# Editing a minibinder against a SiaC family protein

The target was a SiaC family regulatory phosphoprotein domain-containing protein from Flavobacteriales.

Target sequence: MELNNLQIEEGKNTPKVDWNLANELLVVSGKSFPENTKKFYNPLTDWLEKNQIKGKKTFEFYFYYLSSSSIIAVYQILKRLELAEENGAEIVVIWKFDQGDDDIKRIGLDYEKITSLTINHLCVGNN

Starting binder: QEDEEERREEFEEIKELLRFLRRRHREGGGSRRYRRIIKEMLQIFSERFPDEENREEILELYREFDREEQ

Co-folded model of the target and the binder:
């Protein structure tokens, strides 16, 4: 198994991505409001298509802002994770949201209802 | 062609999401801001798939969302 890493530094309007198959935890976090959402996210879906995920992997998504186009793009990522499960991987998703961010929380609940993925919803931070 | 098939698959994938979110919104519990997000997603979908055949399906989704305000 070759190790294929996708690492994108957090930008002003784009999240950090730290996807390394040597790790059990793969992370997308930050603000997602890219000027060209498909251009930003296509590398992530391509990575999932090129790399056969095996064993147990946890994908964490932690957004404090998520544009409408980003919601579409993240859904498409989740559809690729469903395919990985169909091919034998054990995928766990952590949908992490700040306390009081009801819209981010709701988006995660909706993703859980529309997908077959195990999604753990994690509220972070104290008032 | 290959690009056309991928484009069709993307269209169906996004349509599935939007139909689900429309149903969930009708069931209640969404904020006004979340409702605006869904409408923005419909606009994005429309802009990405301007082909005549796709337009009818997208217009129907718009009409359904507008109807919920009545």
């Amino acid at each position: 198994m070759e190790l294929n890493n996708l690492q994108i530094e957090e930008g002003k309007n784009t999240p950090k991505v730290d996807w390394n198959l040597a790790n059990e935890l793969l992370v997308v976090s930050g603000k997602s409001f890219p000027e060209n959402t498909k251009k930003f996210y296509n590398p992530l879906t391509d990575w999932l298509e090129k790399n056969q995920i095996k064993g147990k992997k946890t994908f964490e998504f932690y957004f404090y802002y998520l544009s409408s186009s980003s919601i579409i793009a993240v859904y498409q990522i989740l559809k690729r994770l469903e395919l990985a499960e169909e091919n034998g991987a054990e995928i766990v998703v952590i949908w992490k949201f700040d306390q009081g961010d009801d819209d981010i929380k709701r988006i995660g609940l909706d993703y859980e209802k529309i997908t077959s993925l195990t999604i753990n919803h994690l509220c972070v931070g104290n008032n | 062609q290959e690009d056309e098939e991928e484009r069709r698959e993307e269209f169906e994938e996004i349509k599935e999401l939007l139909r689900f979110l429309r149903r969930r919104h009708r069931e209640g519990g969404g904020s006004r801001r979340y409702r605006r997000i869904i409408k923005e997603m419909l606009q994005i979908f429309s802009e990405r798939f301007p082909d005549e055949e796709n337009r009818e399906e997208i217009l129907e989704l718009y009409r359904e969302f507008d109807r919920e305000e009545q």

All structures and binding effects described here were computed, not measured.

## Design 1

The binder edits Arg24→Met + Glu40→Arg were predicted to be very harmful. In the starting binder, Arg24 on helix 1 formed a salt bridge with target Asp110, and Glu40 on helix 2 hydrogen-bonded to target Ser68. Methionine cannot replace that charge pairing, but the variant had no reliable bound model to show which edit mattered. The starting binder remained the incumbent.

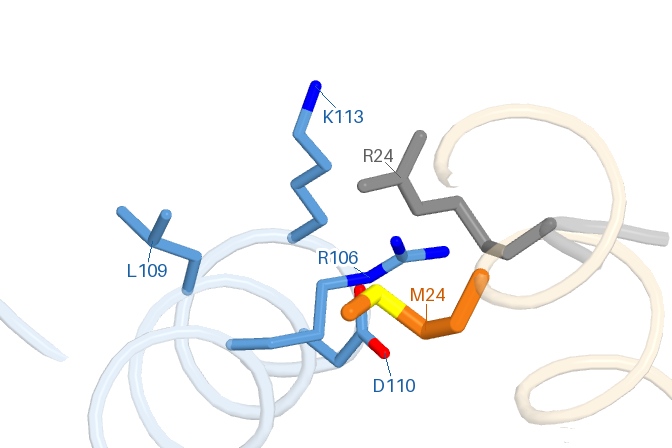
Arg24→Met overlaid on the earlier pose near target Arg106, Asp110 and Lys113, with the old side chain gray, the new one orange and target residues blue. Each close-up shows one of several predicted models, with close polar atoms joined by dashes; the text follows the consensus of the predictions, so the two can differ.

## Design 2

With Glu16→Tyr + Gly29→Lys + Tyr34→Phe, predicted affinity decreased sharply. Each original residue had made a hydrogen bond to the target: Glu16 to Tyr75, the backbone of loop residue Gly29 to Arg106, and Tyr34 on helix 2 to Asp110. Removing the tyrosine hydroxyl or bringing lysine near an arginine could have been costly, though the new pose was too uncertain to tell.

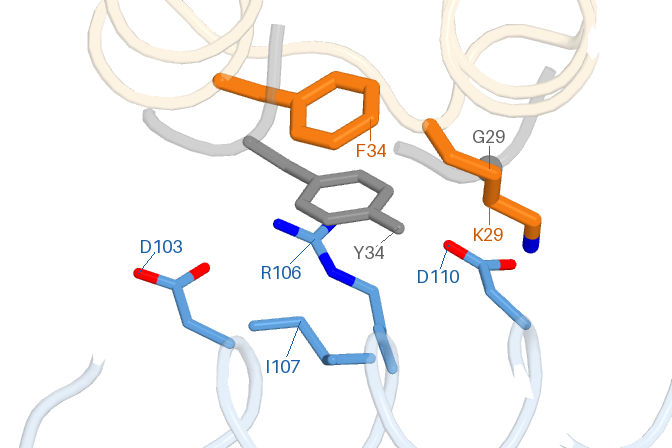
Tyr34→Phe and Gly29→Lys beside target Arg106, Ile107 and Asp110.

## Design 3

Glu13→Trp + Glu16→Lys + Leu17→Ile was expected to give a much weaker binder. On helix 1, Glu13 had engaged target Gln76, Lys79 and Arg80, while Leu17 lay against target Ile72 and Tyr75. No dependable pose emerged. A bulky indole, the loss of acidic groups and a β-branched residue in the helix were all possible causes.

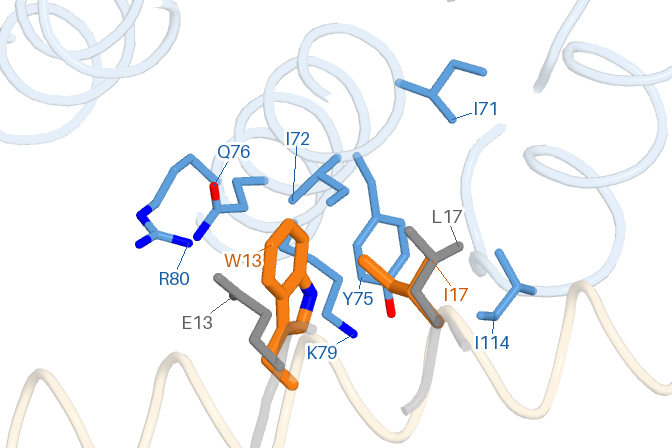
Glu13→Trp and Leu17→Ile overlaid on the earlier pose near target Ile72, Tyr75 and Arg80.

## Design 4

Glu13→Gln + Glu16→Lys + Glu40→Asp was predicted to be harmless but offered no gain, so the incumbent stayed. Gln13 still touched target Lys79 but lost the bonds to Gln76 and Arg80, and the shorter Asp40 scarcely reached target Ser68. Lys16 approached the like charge of target Lys79, while both it and binder Leu17 gained contact with target Ile114. The lost polar bonds were apparently dispensable, or offset by the new packing.

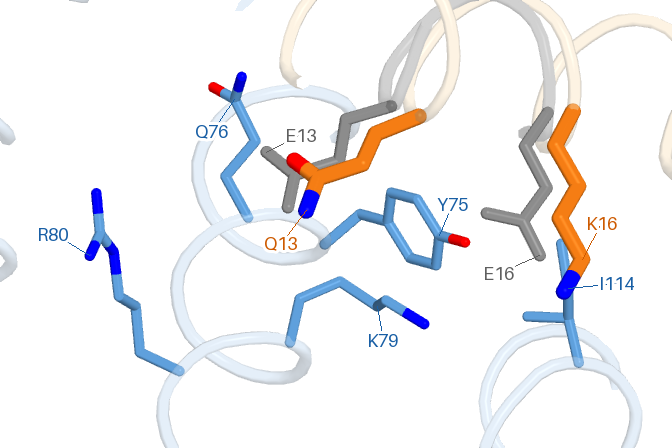
Glu13→Gln and Glu16→Lys with target Gln76, Lys79, Arg80 and Ile114.

## Design 5

Predicted affinity decreased with Gly29→Pro + Arg32→Pro. Pro29 preserved the backbone hydrogen bond to target Arg106, position 32 had no lasting target contact either way, and binder Ile37 gained packing against target Ile71. The contacts therefore did not explain the loss. Proline may have strained the loop or the start of helix 2.

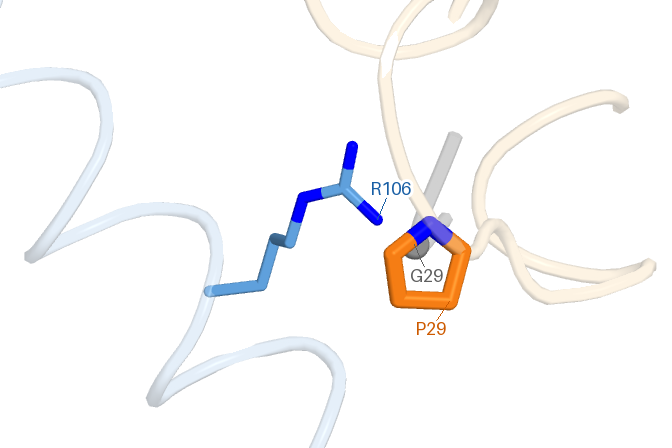
Gly29→Pro beside target Arg106.

## Design 6

Glu16→Ala + Met41→Ala was predicted to be harmful. Met41 had reached from helix 2 to target Ser68, Ile71 and Ile72, a patch that alanine only grazed. Ala16 lost the hydrogen bond to target Tyr75, although binder Gly28 gained a backbone bond to target Arg106. Since design 4 had tolerated a change at 16, the missing methionine packing seemed the likelier cause.

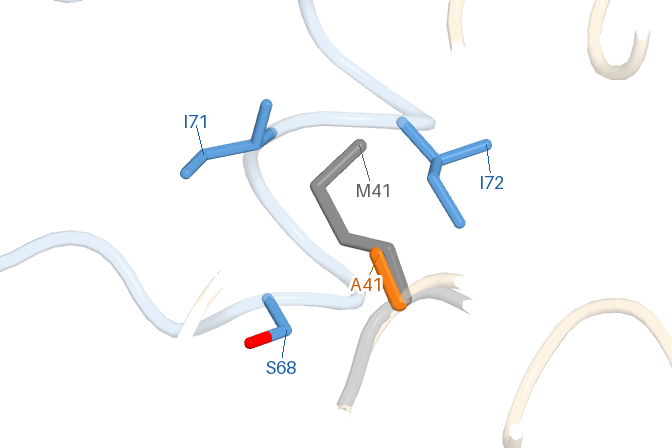
Met41→Ala facing target Ser68, Ile71 and Ile72.

## Design 7

The design carrying Leu21→Lys + His25→Ser was expected to be a far weaker binder. On helix 1, Leu21 had rested against target Asp110, while His25 only brushed target Arg106. Lysine might in principle pair with the aspartate, but the variant could not be placed convincingly. Burying a charge in place of leucine may have cost more than any pairing returned.

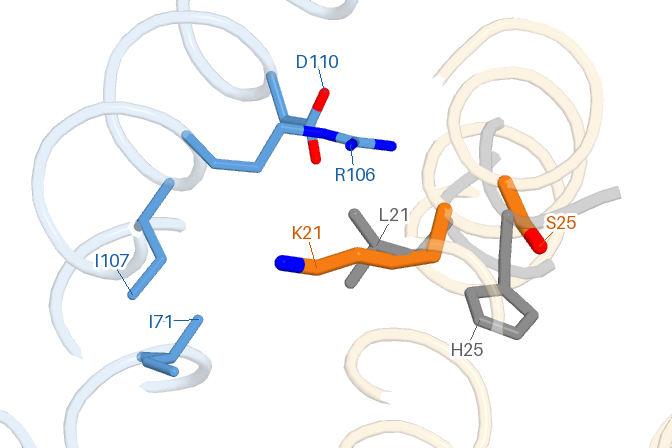
Leu21→Lys and His25→Ser overlaid on the earlier pose near target Arg106, Ile107 and Asp110.

## Design 8

Leu17→Ala + Arg33→His + Glu40→Gln greatly decreased predicted affinity. The edits removed most of the side chain that had covered target Ile72 and Tyr75, replaced the salt-bridge partner of target Asp103, and neutralized the hydrogen-bond partner of target Ser68. Both helices may have lost their grip, although the modelled complex was unreliable.

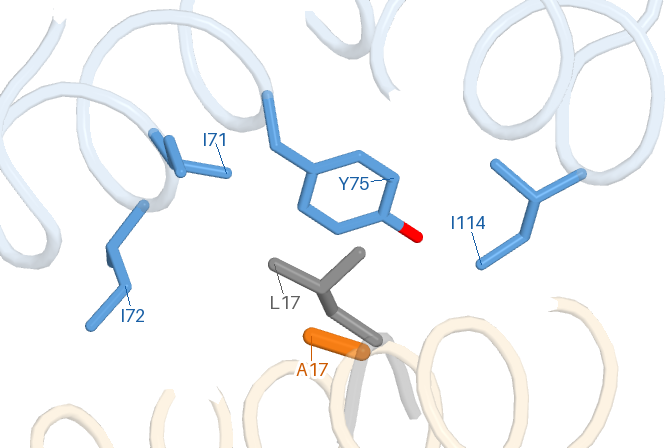
Leu17→Ala overlaid on the earlier pose near target Ile72 and Tyr75.

## Design 9

Together, Leu17→Phe + Gly29→Pro + Ile37→Leu were predicted to be very harmful. Phe17 exchanged target Ile72 and Tyr75 for Ile71, Asp110, Tyr111 and Ile114. Leu37 lay against target Ser68 and Ser69 without the former backbone hydrogen bond, Pro29 lost target Arg106, and binder Glu13 lost its salt bridge to target Arg80. Such scattered changes suggested that the binder had shifted, with no single edit clearly responsible.

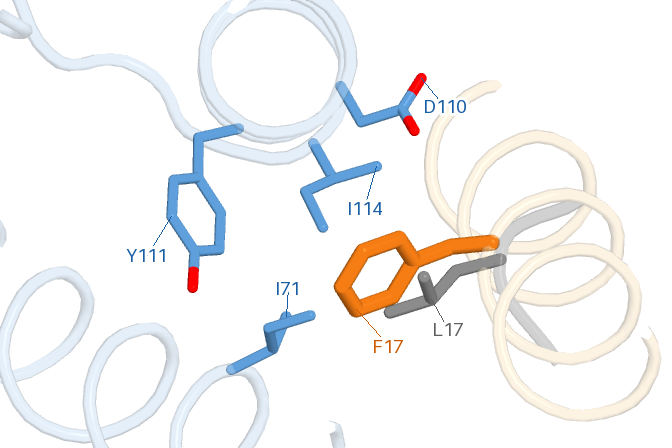
Leu17→Phe near target Ile71, Tyr111 and Ile114, with the old binder overlaid on the new pose.

## Design 10

For Gly30→Pro + Met41→Gln, predicted affinity decreased steeply. Gly30 had only skimmed target Arg106, whereas Met41 had covered target Ile71 and Ile72. A polar amide would suit those isoleucines poorly, and proline would restrict the loop, but without a trustworthy pose both explanations remained inferences.

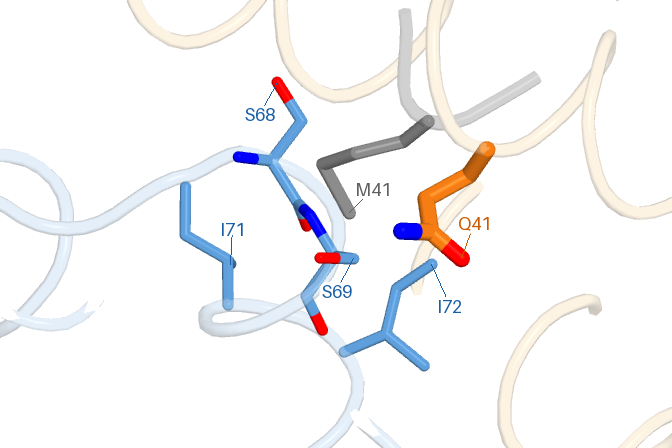
Met41→Gln overlaid on the earlier pose near target Ser68, Ile71 and Ile72.

## Design 11

Gln1→Asn + Leu17→Phe + Lys39→Arg was predicted to be helpful, and this design became the incumbent. Phe17 gave up target Ile72, kept Tyr75 and added Ile71, Tyr111 and Ile114. Positions 1 and 39 made no persistent target contact, and binder Arg48 now sat near the like charge of target Lys38. Fuller occupation of the hydrophobic patch by the ring was the most plausible benefit, though that edit was never tested alone.

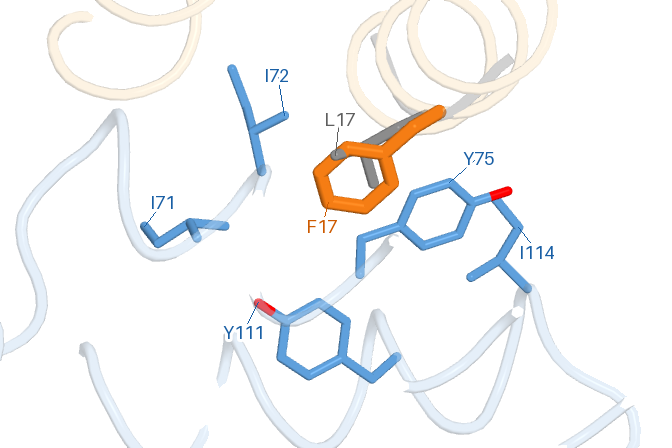
Leu17→Phe among target Ile71, Tyr75, Tyr111 and Ile114.

## Design 12

Phe17→Leu + Phe20→Leu + Gly29→Pro was expected to yield a much weaker binder than the new incumbent. Leu17 returned to target Ile72 and Tyr75, Leu20 kept target Ile114 but lost Asp110 and Lys113, and Pro29 let go of target Arg106. New contacts from binder Arg24 and His25 around target Asp110 evidently did not make up for the smaller side chains and altered loop.

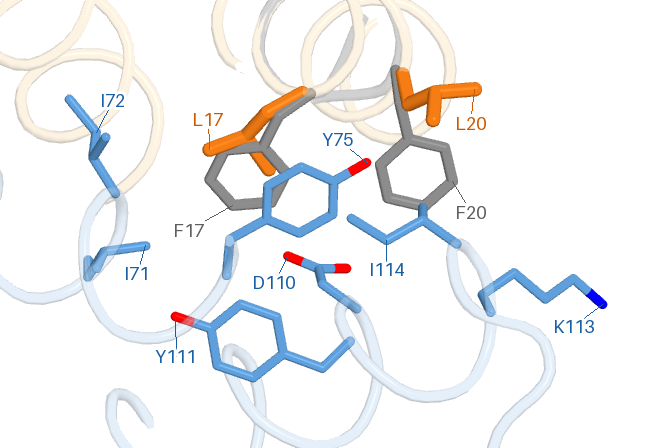
Phe17→Leu and Phe20→Leu with target Tyr75, Tyr111, Lys113 and Ile114.

## Design 13

With Arg35→Gln + Ile37→Leu, predicted affinity increased, and both helix 2 edits were carried forward. Position 35 had no stable target contact before or after. Where Ile37 had simply rested against target Ser68, Leu37 made a backbone hydrogen bond, as isoleucine had in the starting binder. Leucine's greater helix propensity may have helped, but the contacts explained little. The new incumbent held both Phe17 and Leu37, casting suspicion on Pro29 in design 9.

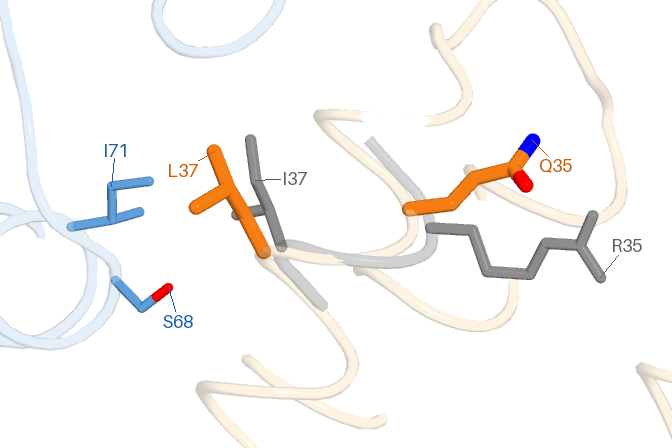
Ile37→Leu and Arg35→Gln with target Ser68 and Ile71.

## Design 14

The loop edits Gly28→Asp + Gly30→Pro were predicted to be strongly harmful. Asp28 lost the backbone hydrogen bond to target Arg106 and brought a negative charge near target Asp110, while Pro30 made no lasting contact. Binder Ser31 also lost its bond to target Asp103, and binder Ile44 came away from target Ile72. Repulsion and a reshaped loop could both have contributed.

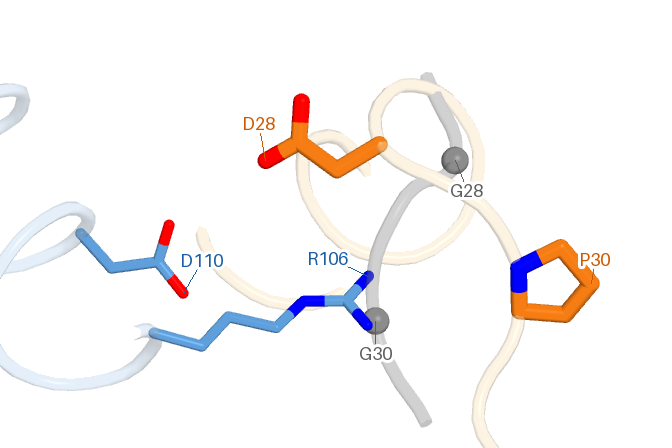
Gly28→Asp and Gly30→Pro near target Arg106 and Asp110.

## Design 15

Phe20→Gly + Gly30→Pro + Arg55→Gln brought a large decrease in predicted affinity. Phe20 had spread across target Asp110, Lys113 and Ile114, whereas glycine hardly reached Ile114. Position 55 on helix 3 stayed out of the interface. Despite some new packing elsewhere, binder Ser31 lost target Asp103 and binder Tyr34 lost target Ile107. The missing ring, a less stable helix and a stiffer loop were all candidate causes.

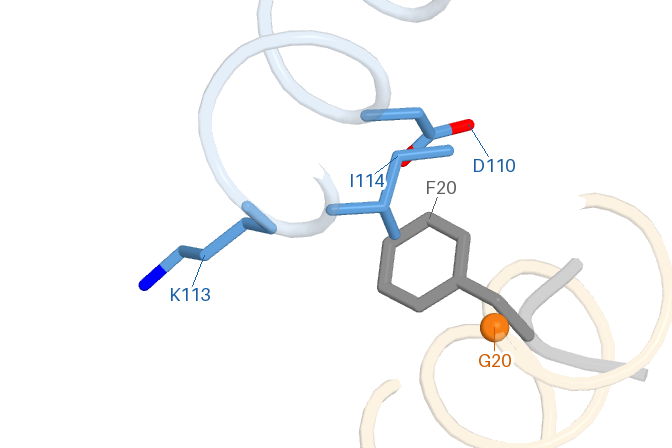
Phe20→Gly opposite target Asp110, Lys113 and Ile114.

## Design 16

With Glu16→Asp + Phe20→Ala + Leu21→Ser, the design was expected to be a far weaker binder. Ala20 retained only target Ile114, Ser21 no longer met target Asp110, and Asp16 lost contacts that were already marginal. Binder Phe17 gained target Ile72, but binder Leu37 lost its bond to target Ser68. Stripping hydrophobic bulk from helix 1 probably loosened the fit.

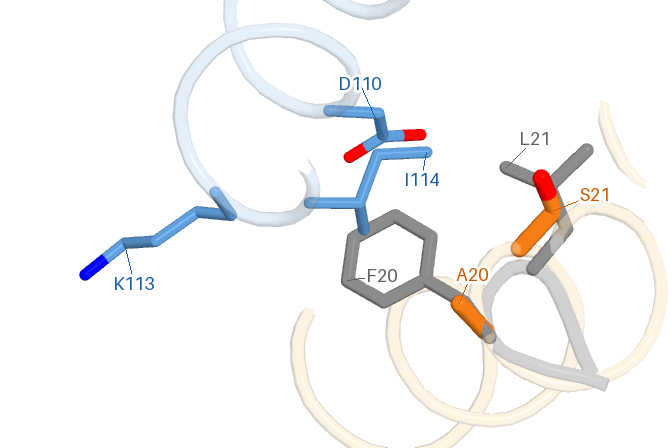
Phe20→Ala and Leu21→Ser facing target Asp110, Lys113 and Ile114.

## Design 17

Glu10→Asp + Phe17→Tyr + Gly29→Trp was predicted to be highly harmful. The shorter Asp10 kept a hydrogen bond to target Gln76 but lost the salt bridge to Lys38. Tyr17 had the same neighbors as phenylalanine, perhaps at the cost of burying a hydroxyl. Trp29 traded the backbone bond to target Arg106 for packing against Arg106, Leu109 and Asp110 and a hydrogen bond to Asp110. Those added contacts did not rescue the combination.

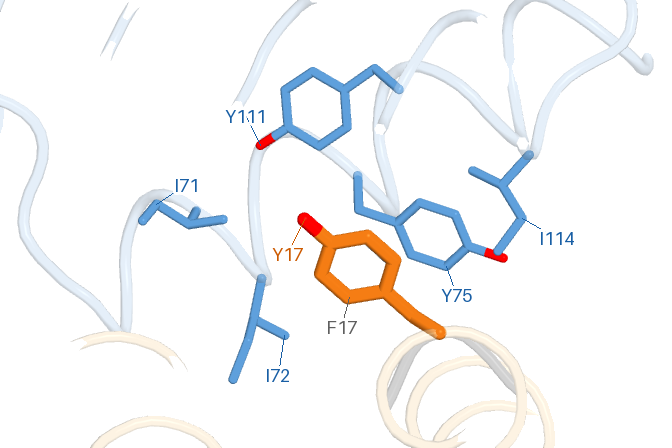
Phe17→Tyr among target Ile71, Tyr75, Tyr111 and Ile114.

## What the target wanted

The best design overall was design 13, carrying Gln1→Asn + Leu17→Phe + Arg35→Gln + Ile37→Leu + Lys39→Arg. It was expected to be a stronger binder than the start, and its interface was modelled with confidence.

Final binder: NEDEEERREEFEEIKEFLRFLRRRHREGGGSRRYQRLIREMLQIFSERFPDEENREEILELYREFDREEQ

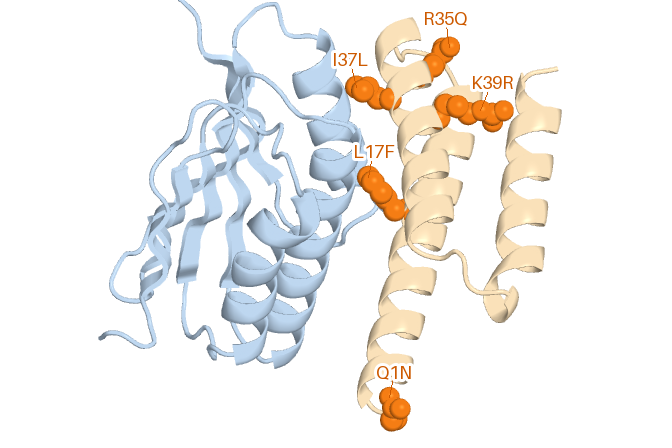
The final complex, with the target pale blue, the binder pale orange and side chains that differ from the start as orange spheres.

The predictions favored a bulky hydrophobic face on binder helix 1: Phe17 against target Ile71, Tyr75, Tyr111 and Ile114, Phe20 over target Lys113 and Ile114, and Leu21 alongside. On helix 2, they favored leucine at 37 beside target Ser68, and a long nonpolar side chain at 41 against target Ile71 and Ile72.

Around this core, the preferred design kept complementary polar partners: binder Arg24 and Tyr34 for target Asp110, binder Ser31 and Arg33 for target Asp103, and binder Glu10 for target Lys38. Loop glycines 28 and 29 offered their backbone to target Arg106. Binder positions 13, 16 and 40 tolerated one set of polar replacements.

Because edits always came in groups, preferences at individual positions remained inferences. Still, predicted affinity decreased in every design that put proline into the binder's glycine loop, or that made position 17, 20, 21 or 41 smaller or more polar.